Designing a minibinder against a flavodoxin-like protein

The starting design is a 71-residue minibinder that lays two helices and an N-terminal loop against its target, a flavodoxin-like domain-containing protein from Actinomycetota. All structures and binding outcomes described here are computed, not measured.

The target sequence, which may be one domain of the protein: MRTLVVYESMFGSTRLVAEAIARGAADAGEAQALPVARADAEDLTGYDLVVVGGPTHLHGMSRPSSRRGAEQTAAKPGADETLEPGATETGVREWLSTLPSVHGRAAAFDTRRHAPALLTGRASNGIGKGLRHRGYDLVAESESFLVDKKSCLEPGEEARAEQWGRALAGTR

The starting binder: GDDDLTEEDKESILKNFGKAYLILRNAAKAGKMDKEAQDWKELLIEQVKFFDKDVEEDKELLREEEERRRQ

This is the structural model for those sequences.
Amino acid sequence: MRTLVVYESMFGSTRLVAEAIARGAADAGEAQALPVARADAEDLTGYDLVVVGGPTHLHGMSRPSSRRGAEQTAAKPGADETLEPGATETGVREWLSTLPSVHGRAAAFDTRRHAPALLTGRASNGIGKGLRHRGYDLVAESESFLVDKKSCLEPGEEARAEQWGRALAGTR
Amino acid sequence: GDDDLTEEDKESILKNFGKAYLILRNAAKAGKMDKEAQDWKELLIEQVKFFDKDVEEDKELLREEEERRRQ
């Protein structure tokens, strides 16, 4: 089993989730997590499972304007958040639009504030739709992993992401 | 740009804001505004402000484009 986890991360928490998913999936073979900027170079046909995730911005996947807004927030004096390298570059939304039509197995996840999904939305819904439009079969329900006001991953969410990755790669 | 919210997206977001508002209002009327509900209220206010700013930026870009085309 070869699993690729493609992620977009603004402040690091989605990267931690993606890396944990890859660790769990590695129990069934090989797995790696790549930022979306590096996924363009990958031949996706070499993977048995493709897992895609990103942060939730205004009920959906990030957009250039929302990425710039996050950059501006991080630049303010006294800000606690630190941007990931390349955080304002191409996101998962744009990457999905460039994928060729294929047959494959996939799953989607997001990060979002610890609040009702009605309030935050779920970027994984849009990610899942994009994957289906490109011919992927979604092998599980999309999953959300929770962050706090400081964009830090809630306690226990990294372990939960690892278990989710293990379950995804362990299914036939 | 081409990353703008569609009208369908805007309608869905506004509908969800309304539902979230009713949940918080009902909690307040019942005297159940604990710390978590206050955090959700603050988040809703932030989301509405961000939505309003994003909508106003879209309108401004459209006005500027129309003015350029009028010569």

The binder's loop lies along target Arg63, Pro64 and Ser65, while its first helix meets target His59 and Leu118. On the second helix, Trp40, Leu43 and Leu44 gather around target Leu119, and Phe50 and Phe51 rest on target Leu58. Acidic side chains on this helix form salt bridges with target Lys149 and Arg63.

Binder Lys19, in the first helix, leans on target Leu118. Would a design with K19Y hold the target more firmly? No, it is predicted to hold about as firmly as before. Tyrosine meets the same leucine, so its ring may offer little beyond the hydrocarbon stem of lysine. The starting design remains the current lead, the one on which the next mutation is made.

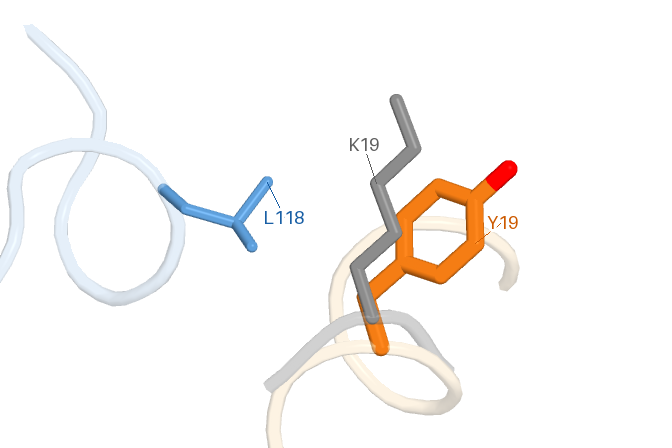
K19Y beside target Leu118, with the old side chain in gray, the new one in orange and the target in blue. Dashes in these pictures mark polar contacts in a single prediction; a bond that most other predictions lack is treated as absent in the text.

Binder Phe17, on the same helix, only grazes target Leu58 and His59. What happens to binding with F17W? It is predicted to stay put, and the mutation is not kept. Tryptophan rests against Leu58 and hydrogen-bonds to His59, but these closer contacts bring no clear benefit.

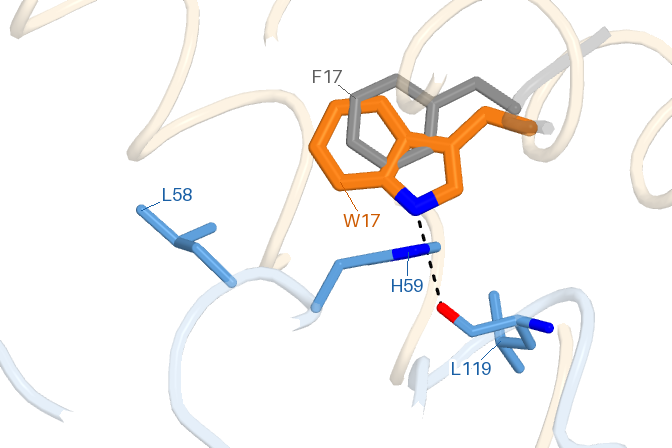
F17W with target Leu58, His59 and Leu119.

In the second helix, binder Lys53 just reaches target Gln72. Would you expect K53R to bind less well than the current lead? No, comparable binding is predicted, and lysine stays. Arginine skims target Ser65, Ser66, Gly69 and Gln72, probably too lightly to matter. Meanwhile, binder Asp3 loses its hydrogen bond to target Ser65 and comes near the like charge of target Glu94.

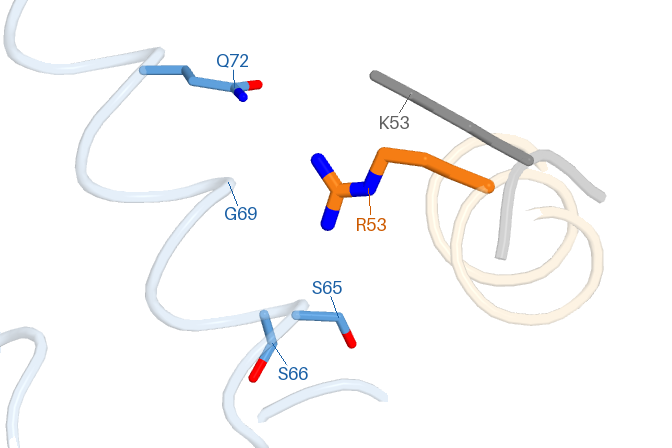
K53R with target Ser65, Ser66, Gly69 and Gln72.

One turn along, binder Glu57 has no lasting contact with the target. Is E57L bad news for binding? No, predicted binding rises sharply, and this design becomes the current lead. Leucine settles against target Ser65, Arg68 and Gln72. Binder Phe50 also gains target His57 and Gly69, and binder Glu46 pairs with target Arg113, although binder Asp3 loses hydrogen bonds and binder Asp39 loses its salt bridge to target Lys149. Even polar residues have carbon surfaces, and leucine probably covers these on the target helix, helping to reseat the binder.

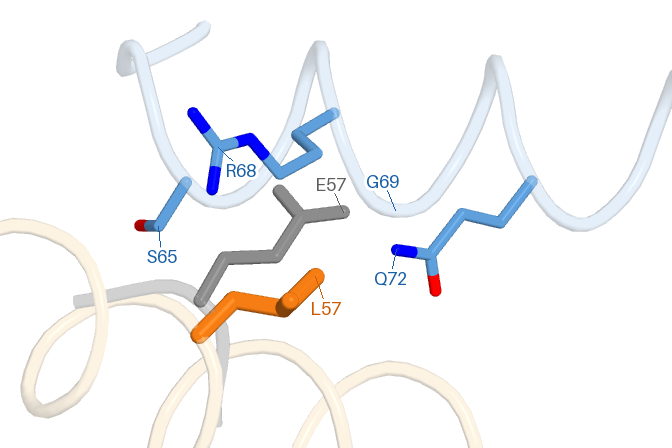
E57L with target Ser65, Arg68, Gly69 and Gln72, the old binder overlaid on the new pose.

In this new setting, binder Lys19 still lies against target Leu118. Would K19Y tighten the hold here? No, the modelled hold is about the same, and the current lead stands. Once again, tyrosine simply takes over the contact with Leu118.

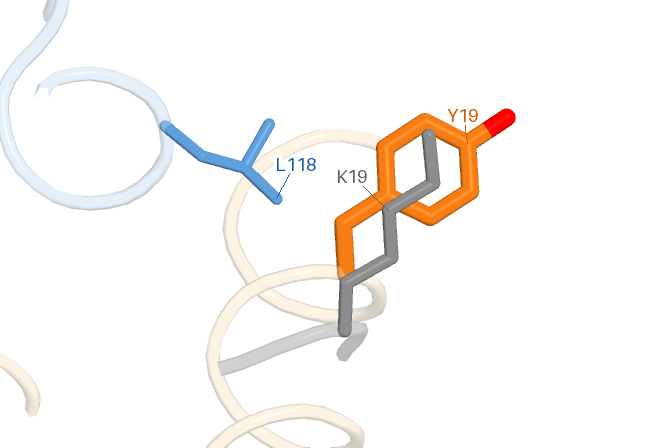
K19Y next to target Leu118.

Binder Trp40, in the second helix, covers target Ala115, Pro116 and Leu119. Where does binding go with W40K? It is predicted to fall steeply, so tryptophan stays. The mutant cannot be placed reliably on the target, which leaves no new contacts to interpret. A flexible, charged lysine is presumably a poor substitute for a broad ring on this nonpolar patch.

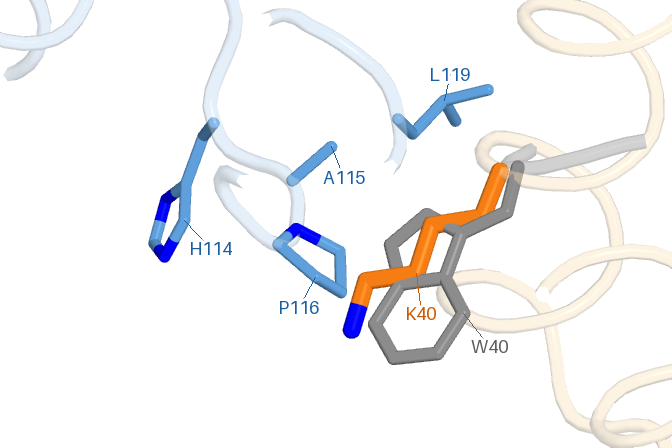
W40K with target His114, Ala115, Pro116 and Leu119.

Binder Phe50 sits among target His57, Leu58, Ser66 and Gly69. Should we anticipate weaker binding from F50Y than from the current lead? Yes, weaker binding is predicted, and the mutation is dropped. Tyrosine keeps only Leu58, and binder Asp54 no longer rests against target Ser66, though binder Ile13 gains target His59. The added hydroxyl may be too bulky or too polar for this spot.

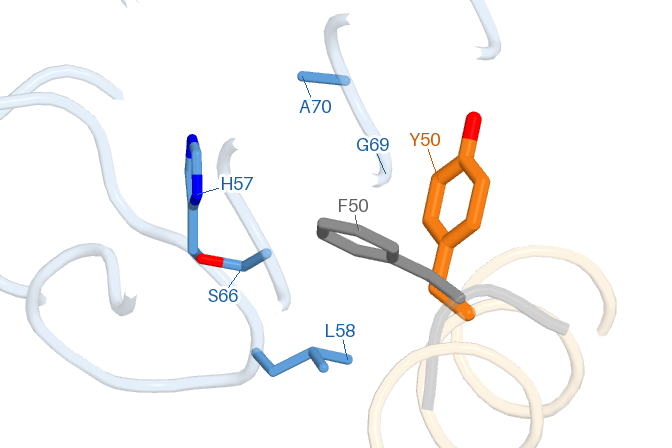
F50Y with target His57, Leu58, Ser66, Gly69 and Ala70.

Binder Asp54, also in the second helix, touches target Leu58, hydrogen-bonds to target Ser65 and the backbone of Ser66, and forms a salt bridge with target Arg63. Does binding suffer with D54V? No, computed binding improves greatly, making this design the current lead. Valine gives up the polar bonds but nestles against Leu58 and both serines. Binder Ile13 and Phe17 gain target Leu58 and His59 respectively, and the backbone of binder Asp4 bonds to Arg63. Burying a carboxylate means stripping away its water, a cost that aspartate's bonds may not have repaid.

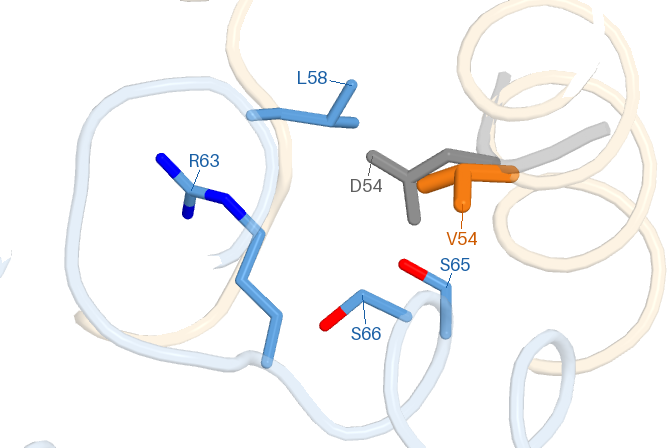
D54V with target Leu58, Arg63, Ser65 and Ser66.

Binder Asp4, in the N-terminal loop, now holds target Arg63 through its backbone. With D4P, would the binder grip more firmly? No, the predicted grip is much the same, and aspartate stays. The backbone bond survives, plausibly because proline still offers a carbonyl oxygen. Binder Asp3, Ile23 and Gln47 lose contacts at no evident cost.

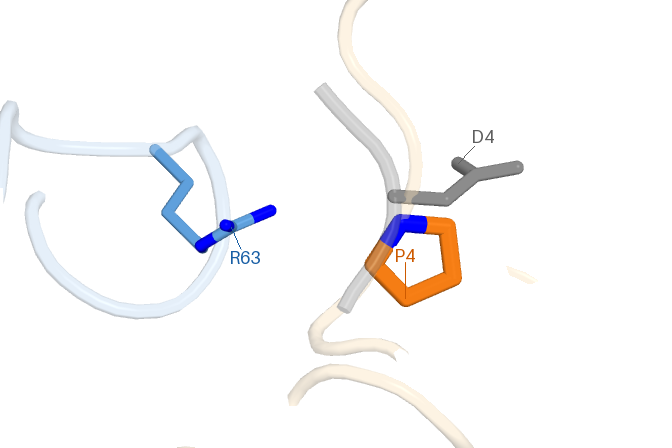
D4P beside target Arg63.

Binder Gln47, in the second helix, hydrogen-bonds to the backbone of target Leu119. What does Q47E do to binding? The prediction hardly moves, so the current lead is unchanged. Glutamate lacks glutamine's hydrogen-bond donor and merely brushes target Leu58, which suggests that the lost bond contributes little.

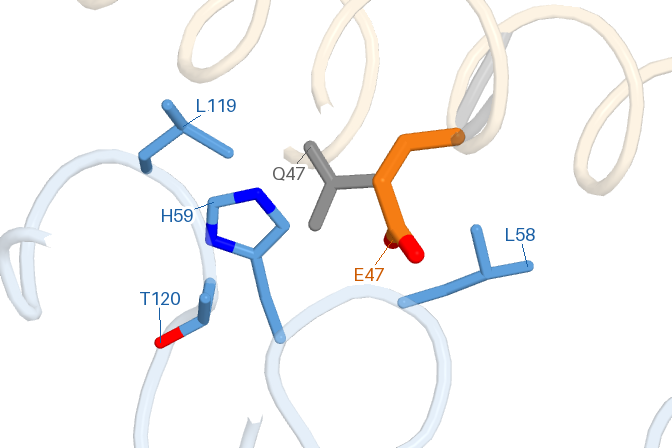
Q47E with target Leu58, His59, Leu119 and Thr120.

Toward the end of that helix, binder Glu64 forms a salt bridge with target Arg68. Would you expect E64L to fall behind the current lead? No, predicted binding is comparable, and the mutation is not carried forward. Leucine finds no stable partner on the target. The bridge is probably worth little, as is common for charge pairs exposed to water.

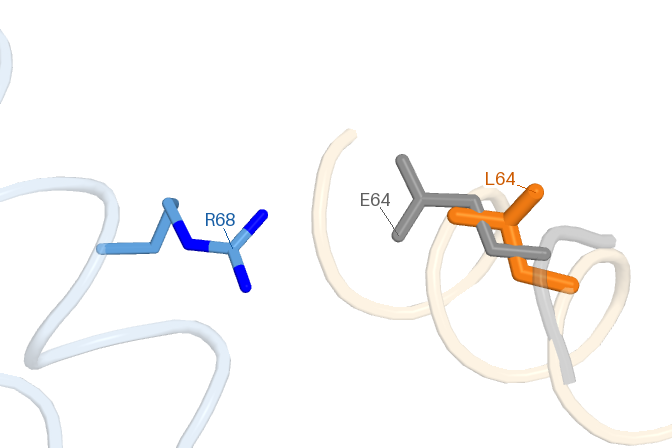
E64L beside target Arg68.

Back in the first helix, binder Ala20 makes only glancing contact with target Leu119. Does A20M cost the design any binding? No, predicted binding improves, and this becomes the current lead. Methionine reaches target Pro116, Leu118 and Leu119, likely filling nonpolar space that alanine leaves empty. Other binder residues adjust: Asn16 gains Leu118 as Ile23 loses it, Trp40 lets go of Leu119, and Gln47 trades its hydrogen bond for simple contact with that leucine.

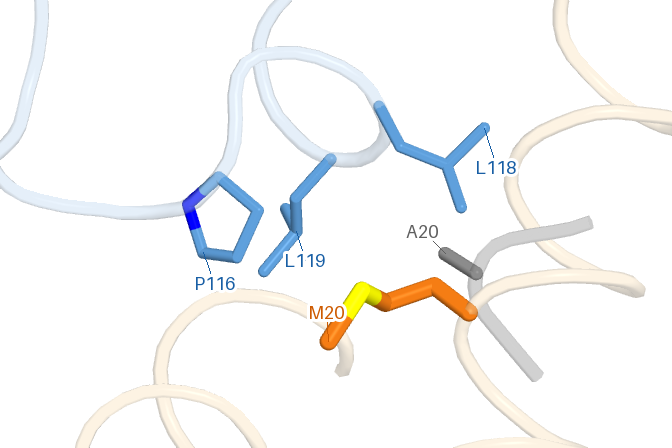
A20M with target Pro116, Leu118 and Leu119.

The backbone of binder Asp4 still bonds to target Arg63. If the current lead carried D4P, would it hold on more firmly? No, the computed hold is about equal, and proline is again left out. The bond persists, apparently indifferent to this side-chain swap, and a new hydrogen bond from binder Asp58 to target Ser65 makes no clear difference.

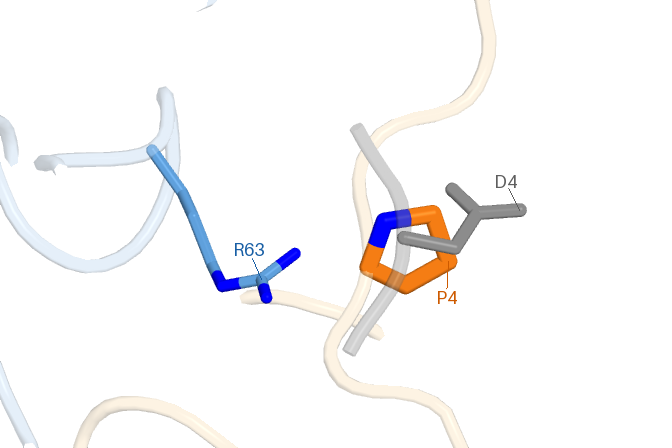
D4P next to target Arg63.

Binder Phe50 remains seated against target His57, Leu58, Ser66 and Gly69. What becomes of binding with F50K? It is predicted to go down, so phenylalanine stays. Lysine scarcely reaches Leu58, binder Leu44 and Gln47 lose target Leu119, and binder Lys53 loses target Gly69. Together with the tyrosine result, this suggests that the site prefers a wholly nonpolar ring.

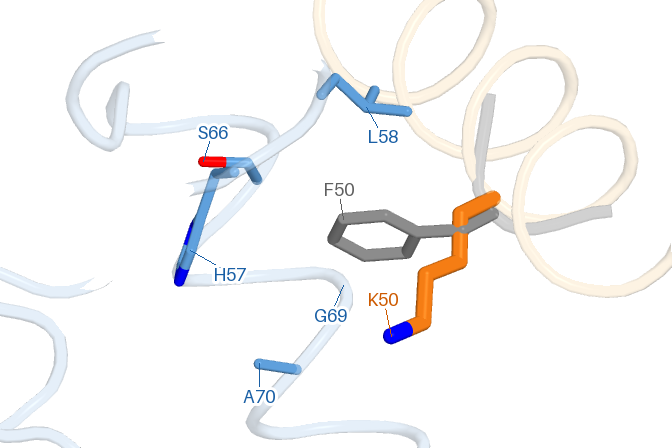
F50K with target His57, Leu58, Ser66, Gly69 and Ala70.

Binder Met20 spans target Pro116, Leu118 and Leu119. Should we expect M20R to bind less well than the current lead? Yes, far weaker binding is predicted, and methionine is retained. Arginine hydrogen-bonds to target His59 and the backbone of Leu119 but leaves Pro116 and Leu118. Binder Asn16 and Lys19 also lose Leu118, while binder Ile23 regains it and binder Trp40 exchanges target Ala115 for Leu119. The new bonds probably cannot pay for placing a charge among nonpolar side chains.

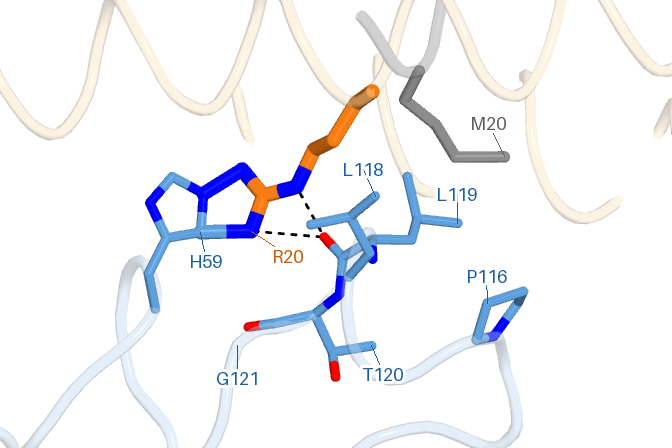
M20R with target His59, Pro116, Leu118, Leu119, Thr120 and Gly121.

The best design overall carries A20M+D54V+E57L. Its interface is modelled with confidence, and it is predicted to bind far better than the start.

Its sequence: GDDDLTEEDKESILKNFGKMYLILRNAAKAGKMDKEAQDWKELLIEQVKFFDKVVELDKELLREEEERRRQ

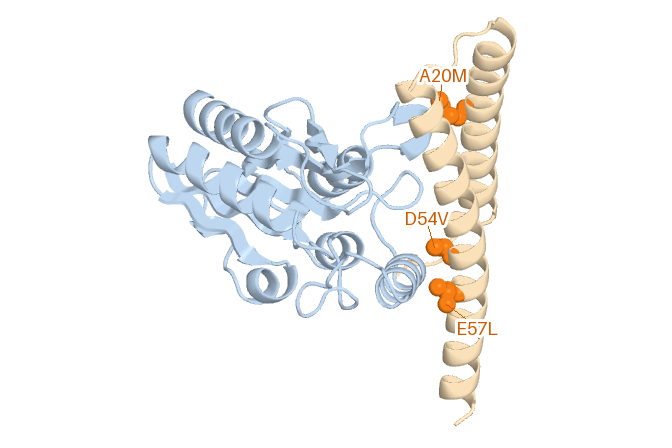
The final complex, with the target in pale blue, the binder in pale orange and the side chains that differ from the start as orange spheres.

Against this target, the predictions favor nonpolar cover on two surfaces. The patch formed by target Ala115, Pro116, Leu118 and Leu119 is best served by tryptophan at binder position 40 and a long, uncharged methionine at 20, with binder Leu43 and Leu44 alongside. Target Leu58 and the helix face from Ser65 to Gln72 favor phenylalanine at binder position 50, a compact valine at 54 and leucine at 57, the last two giving the largest predicted gains.

The predictions disfavor the charged side chains tried at these five positions, even where they form hydrogen bonds or a salt bridge, and they disfavor a hydroxyl on the ring at 50. The substitutions tried at binder positions 4, 17, 19, 47, 53 and 64 change little, so close nonpolar fit at 20, 40, 50, 54 and 57 is the feature to secure first.